Mutating a minibinder against a DUF2288 domain-containing protein

The target was a DUF2288 domain-containing protein from Gammaproteobacteria.

Target sequence: MDKPSTIESANTELHGQLLSQTAKVEWKELEKHFARGVVLVVSGHLDLIEVATAMSRDDKDQVSAWMTADHLAIASVGNAKDWQHRDPILWAVVAAPWVIVQERDALIS

Starting binder sequence: QRRFSARRYRRIDSGFLDFFERARRRAKRRYRRRAAARGEPVDPYDELRFIAESVEDEVYERFADEQ

Here is the predicted structure of the unmutated complex.
Amino acid sequence: MDKPSTIESANTELHGQLLSQTAKVEWKELEKHFARGVVLVVSGHLDLIEVATAMSRDDKDQVSAWMTADHLAIASVGNAKDWQHRDPILWAVVAAPWVIVQERDALIS
Amino acid sequence: QRRFSARRYRRIDSGFLDFFERARRRAKRRYRRRAAARGEPVDPYDELRFIAESVEDEVYERFADEQ
Repeated sequence: MDKPSTIESANTELHGQLLSQTAKVEWKELEKHFARGVVLVVSGHLDLIEVATAMSRDDKDQVSAWMTADHLAIASVGNAKDWQHRDPILWAVVAAPWVIVQERDALIS
Repeated sequence: QRRFSARRYRRIDSGFLDFFERARRRAKRRYRRRAAARGEPVDPYDELRFIAESVEDEVYERFADEQ
């Protein structure tokens, strides 16, 4: 049975690719993606790469469950105003067409 | 898919944010009205995709040749 091994290898490669593509961004880099309406905010309760993996796979049930629980949401105008003012460091990963971001508190270890 | 020109989006200002928020509210309302008319439940991910596509289209149409 080669399907399960192939799927597991693809999942491992996807997770590794997303992890390596995770970057710190500032608002000036995020602004154009916000204007396209494709920025998503991940709460601190979720793993950013786990979310990006599910989005890359179009895992509707998992994504919808997180959104219902308010752990994943489209970036609001309030987020944009806050980020413009504070210019915080955000961790970002792309799972096309989405740009998925998470603000990490420097005081949490 | 259409692309924004840098000329049309030099930066996001309060006028853009007001338009953007209203465009999202209109798209959300359209999706939910359609779902209700069809007797279908609201699905958060389907709504997210619908709003993102609708807003991108509205922004493009607003700023393509009329600004």

No experiment stands behind the structures or binding outcomes described here; all are computed predictions.

The first design put tyrosine in place of both Arg11 and Phe16, alanine in place of Pro44 and serine in place of Asp46. On the target, Arg11 had grazed Glu31, Phe16 had rested on Ala35, Pro44 had met Ser64 and Met67, and Asp46 had formed a salt bridge with Lys60. Together, the mutations were predicted to reduce affinity sharply. No reliable binding pose emerged, so no single mutation could be blamed, and the starting binder remained the current lead.

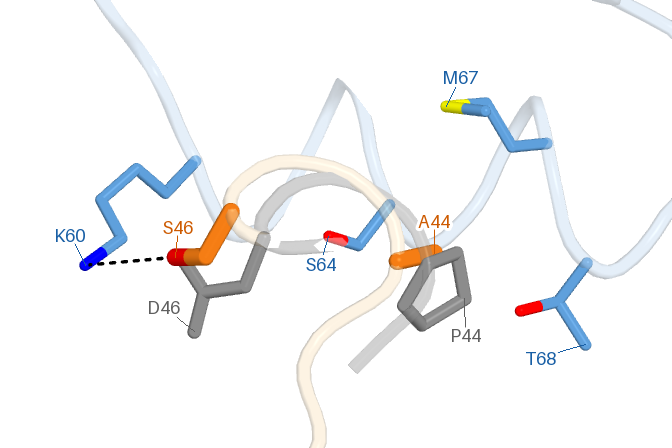
Alanine in place of Pro44 and serine in place of Asp46 near the target's Lys60, Ser64 and Met67, with old side chains gray, new ones orange and target residues blue. Dashes in these pictures mark polar contacts in a single prediction; the description keeps to bonds found in a majority of the models.

The second design had tryptophan in place of Phe20, which lay in the binder's first helix against the target's Phe34, Ala35 and Gly37. What this did was greatly boost predicted binding. Trp20 kept the contacts with Phe34 and Ala35, hydrogen-bonded to their backbone and reached Val77. The binder's Glu56 also met the target's Arg36, while its Arg24 let go of Ile74 and Ala75. Tryptophan probably suited the site because it combines a broader ring with an NH donor that phenylalanine lacks. This design became the current lead.

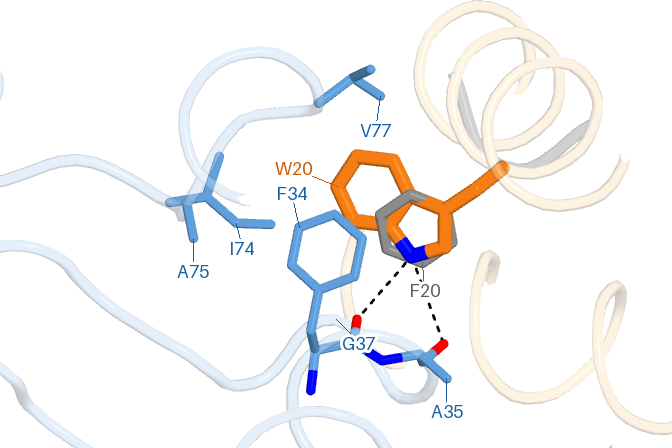
Tryptophan in place of Phe20, with the target's Phe34, Ala35, Gly37 and Val77.

Next came proline in place of Glu56, a residue of the second helix that formed a salt bridge with the target's Arg36. Carrying it, the binder made a weaker predicted interaction than the current lead. Pro56 had no lasting target contact, although the binder's Tyr60 moved against Arg36. Losing the charge pair probably hurt, and proline may also have strained the helix. Glu56 stayed.

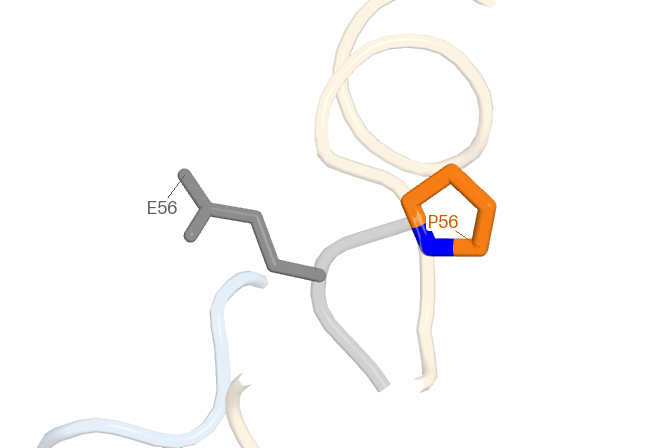
Proline in place of Glu56, with the old binder laid onto the new pose and no target residue near enough to draw.

The fourth design combined glutamine in place of Phe4, proline in place of Tyr9, glutamate in place of Arg11 and methionine in place of Val55. Tyr9 had lain against the target's Lys32 and Ala35 and hydrogen-bonded to the backbone of Glu31 and Lys32; the other residues had only brushed the target. This binder was predicted to stick less well than the current lead and was set aside. Pro9 merely grazed the target's Lys28, and the other new side chains offered little. The loss of tyrosine's ring and hydroxyl was a plausible cause, though it was not isolated.

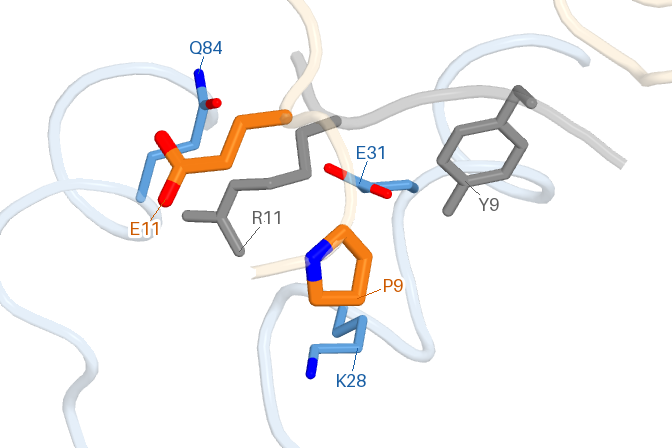
Proline in place of Tyr9 and glutamate in place of Arg11, with the old binder overlaid on the new pose, near the target's Lys28, Glu31 and Gln84.

The fifth design used tyrosine in place of Phe16, arginine in place of both Leu17 and Pro44, and aspartate in place of Glu21. On the target, Phe16 had touched Ala35, Leu17 had nestled among Phe34, Val77 and Lys81, Pro44 had met Ser64 and Met67, and Glu21 had skimmed Val77. The predicted effect on binding was strongly unfavorable, and the lead stood. The complex had no dependable pose. Arginine would seem ill suited to a greasy patch beside a lysine, but the mutations could not be judged separately.

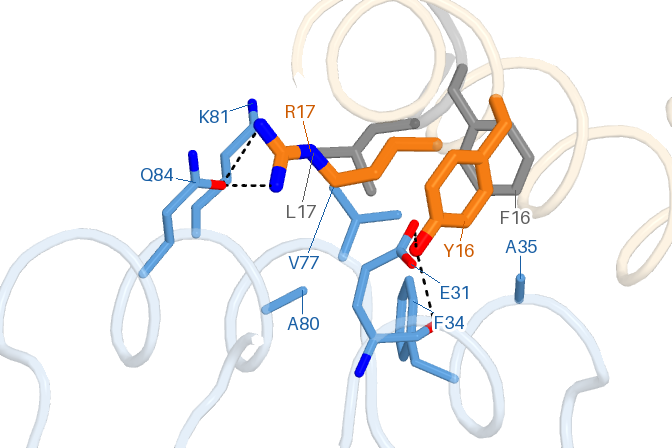
Arginine in place of Leu17 and tyrosine in place of Phe16, near the target's Phe34, Ala35, Val77 and Lys81.

The sixth design had only tyrosine in place of Phe16, the ring resting on the target's Ala35. This was predicted to be a strongly affinity-reducing change and was not kept. Tyr16 still touched Ala35, but the binder's Ile12 lost a backbone hydrogen bond to the target's Gln84. The added hydroxyl may have disturbed the seating of the neighboring loop, though the contacts hardly explained so large a drop. This mutation alone could have accounted for the first and fifth outcomes.

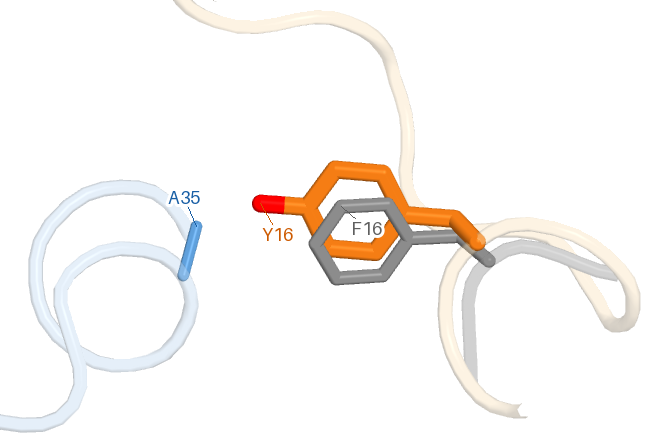
Tyrosine in place of Phe16, beside the target's Ala35.

Glutamine then went in place of Ala6, a loop residue with no persistent target contact. This left predicted binding essentially as it was. Gln6 found no partner either, presumably because the position lay outside the interface, and the lead kept its alanine.

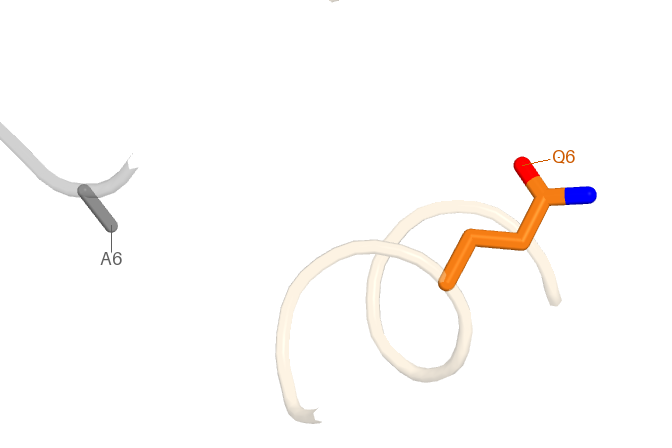
Glutamine in place of Ala6, with the old binder laid onto the new pose and no target residue within drawing range.

The eighth design placed isoleucine in place of Leu17, which touched the target's Phe34, Val77 and Lys81. With it, the modelled interaction was far weaker than that of the current lead. Ile17 held on to Val77 and Lys81 but missed Phe34. Isoleucine is the same size as leucine but branches nearer the backbone, so the site apparently needed the right shape as well as hydrophobicity. Leu17 was retained.

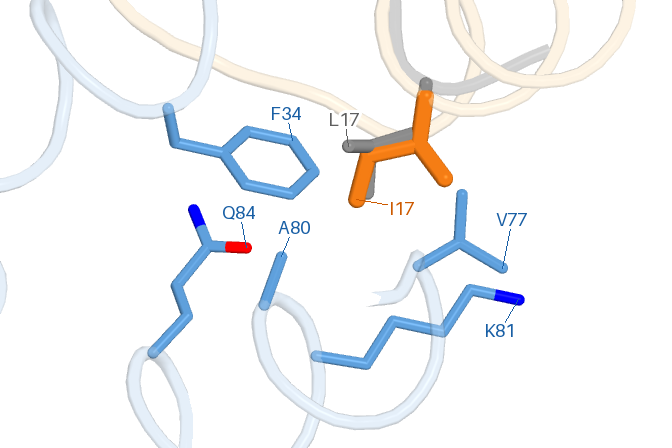
Isoleucine in place of Leu17, among the target's Phe34, Val77 and Lys81.

The ninth design brought methionine in place of Phe4, histidine in place of Ala6, glutamine in place of Tyr9 and phenylalanine in place of Leu48. Phe4 had grazed the target's Arg36, Ala6 had been free, Tyr9 had engaged Glu31, Lys32 and Ala35, and Leu48 had sat among Leu40, Met67, Ile74 and Trp98. This binder was expected to stick far worse than the current lead and was dropped. None of the new loop residues held the target. Phe48 kept leucine's partners and added the target's Met55, which the binder's Tyr45 lost. Crowding there or the loss of Tyr9 could have been responsible.

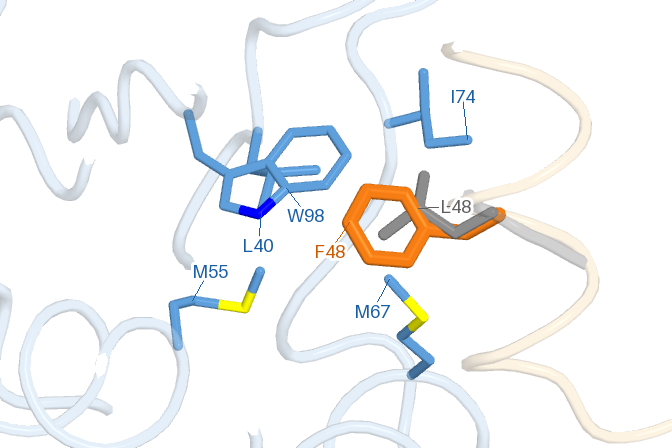
Phenylalanine in place of Leu48, with the target's Leu40, Met55, Met67, Ile74 and Trp98.

The tenth design had tyrosine in place of Phe16, glutamate in place of Leu48, lysine in place of Arg49 and arginine in place of Glu56. On the target, Phe16 had met Ala35, Leu48 the hydrophobic pocket around Ile74, Arg49 the side chain of Trp98 near the like-charged Lys60, and Glu56 the opposite charge of Arg36. For predicted binding, the set was highly unfavorable, leaving the lead unchanged. The pose shifted, with Glu48 touching only Ile74 and Arg56 losing Arg36, although Lys49 kept Trp98 and Tyr16 hydrogen-bonded to the Ala35 backbone. A charge in the pocket and a broken salt bridge were plausible costs, but Tyr16 might have sufficed.

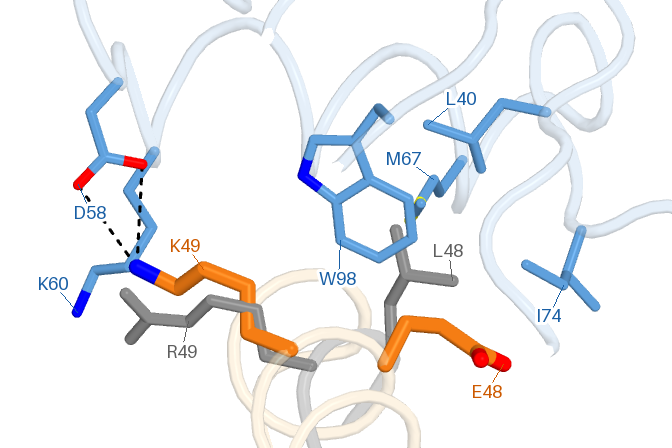
Glutamate in place of Leu48 and lysine in place of Arg49, near the target's Lys60, Met67, Ile74 and Trp98.

The eleventh design had glutamine in place of Arg3, which had no regular contact with the target. The change was computed to be about affinity-neutral and was not adopted. Gln3 also stayed clear, suggesting that the positive charge here contributed little.

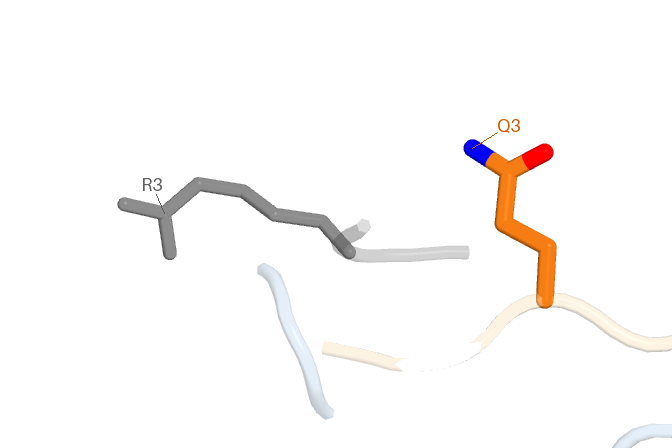
Glutamine in place of Arg3, with the old binder laid onto the new pose and no target residue close enough to show.

The twelfth put phenylalanine in place of the same unengaged Arg3. Predicted binding stayed much as it was, and so did the lead. Phe3 made no lasting contact, and the binder's Tyr9 slipped off the target's Lys32 at no evident cost. The position seemed indifferent to side-chain chemistry.

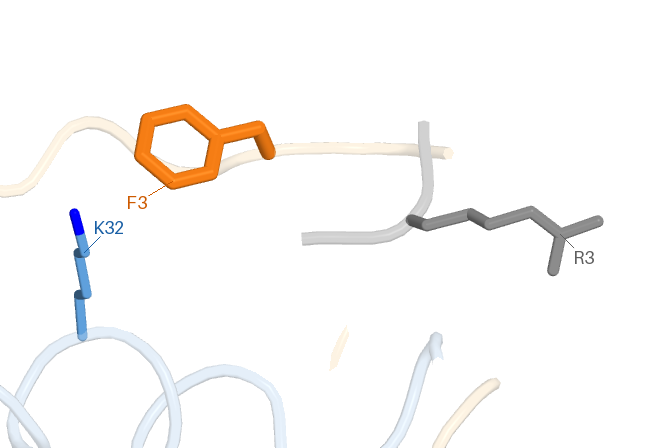
Phenylalanine in place of Arg3, with the old binder overlaid on the new pose and the target's Lys32 drawn.

Methionine was then tried in place of Phe16, the partner of the target's Ala35. The resulting interaction was predicted to be much weaker than that of the current lead. Met16 no longer held the target. Taken with the tyrosine result, this suggested that the site needed a flat, wholly nonpolar ring, and Phe16 stayed.

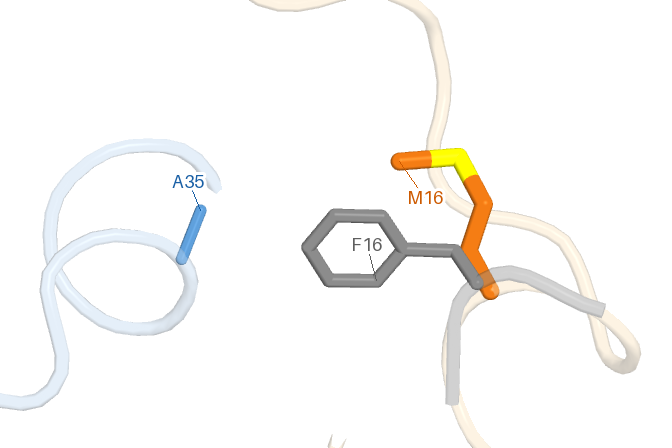
Methionine in place of Phe16, near the target's Ala35.

The fourteenth design had alanine in place of Leu48, which touched the target's Leu40, Met67, Ile74 and Trp98. This binder was predicted to stick about as well as the current lead and did not replace it. Ala48 reached only Met67 and Ile74, but its neighbors may have compensated. The binder's Ile51 met Ile74, and its Tyr45 gained Met67 and traded a hydrogen bond with Asp58 for one with Trp98.

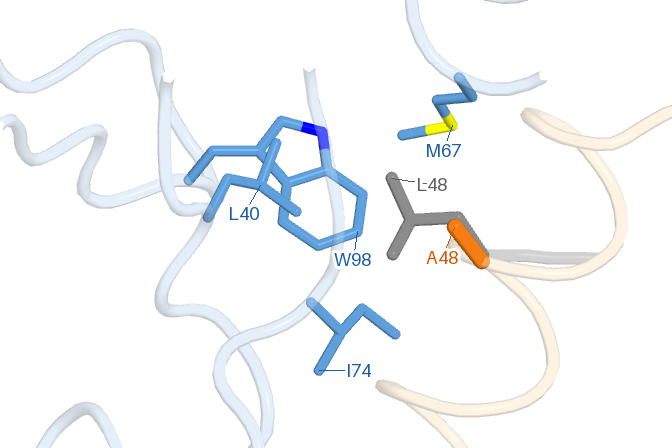
Alanine in place of Leu48, with the target's Leu40, Met67, Ile74 and Trp98.

The fifteenth design combined glutamine in place of Asp43, serine in place of Ala52, isoleucine in place of Val55 and alanine in place of Glu58. Asp43 had hydrogen-bonded to the target's Ser64, Ala52 had rested on Trp98, Val55 had brushed Ala35 and Gly37, and Glu58 had been free. The predicted effect was favorable, and all four mutations entered the current lead. Ser52 kept Trp98 and hydrogen-bonded to the backbone of Gly37, while Ile55 settled against that glycine. Gln43 and Ala58 made no lasting contact, and the binder's Ile12 gained the target's Phe34. Glycine leaves its backbone accessible, so a small hydroxyl and a longer nonpolar neighbor plausibly fitted well, though neither was tested alone.

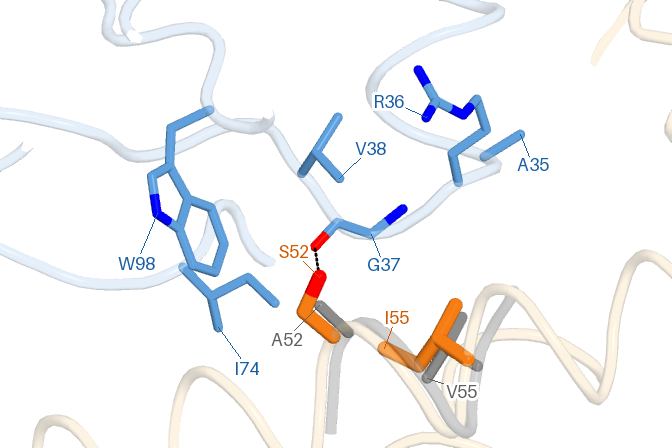
Serine in place of Ala52 and isoleucine in place of Val55, near the target's Ala35, Gly37 and Trp98.

The sixteenth design had methionine in place of Leu48, in the target's pocket of Leu40, Met67, Ile74 and Trp98. It was predicted to be roughly affinity-neutral, so leucine stayed. Met48 kept the same partners. The binder's Ile51 gained Ile74, while its Tyr45 lost Met55 and its Asp46 lost the salt bridge to Lys60. As with alanine, the pocket appeared to accept a different aliphatic side chain through small adjustments nearby.

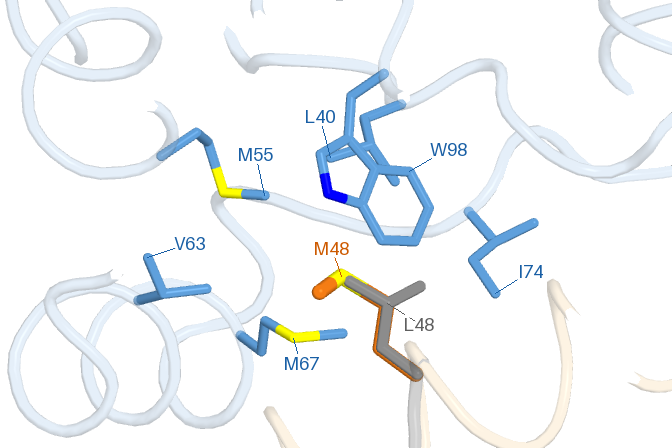
Methionine in place of Leu48, among the target's Leu40, Met67, Ile74 and Trp98.

The best design overall was the fifteenth, carrying Trp20, Gln43, Ser52, Ile55 and Ala58. It had a confidently modelled interface and was predicted to bind far better than the starting binder.

Final binder sequence: QRRFSARRYRRIDSGFLDFWERARRRAKRRYRRRAAARGEPVQPYDELRFISESIEDAVYERFADEQ

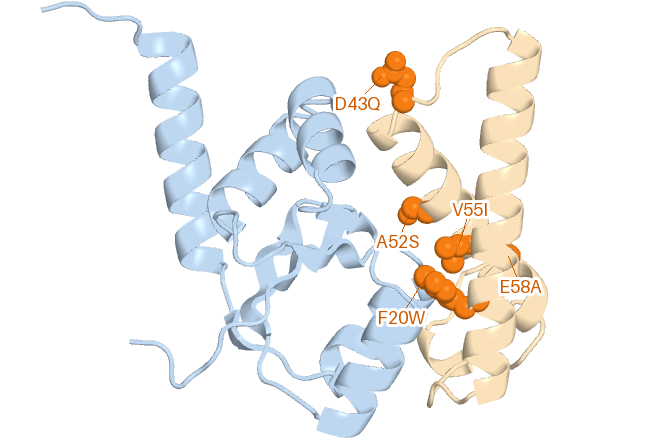
The whole final complex, with the target pale blue, the binder pale orange and the side chains that differ from the start as orange spheres.

The predictions favored a closely fitted nonpolar surface over the target's Phe34, Ala35 and Val77, supplied by the binder's Phe16, Leu17 and Trp20, with tryptophan also bonding to the backbone. Even conservative mutations at positions 16 and 17 were costly. In the binder's loop, Ile12 covered the target's Trp27, Glu31 and Phe34, and Tyr9 seemed worth keeping, although it was only mutated alongside other residues.

On the binder's second helix, the predictions favored an acidic residue at 56 facing the target's Arg36 and, less certainly, serine at 52 and isoleucine at 55 beside Gly37. Position 48 accepted leucine, methionine or alanine. Tyr45, never mutated, lay against the target's Met55, Asp58, Lys60 and Val63, flanked by the binder's Pro44 and Asp46. Positions 3 and 6 offered no gain. The choices to avoid were tyrosine or methionine at 16, isoleucine at 17, proline at 56 and, on weaker evidence, charged side chains in the hydrophobic sites at 17 and 48.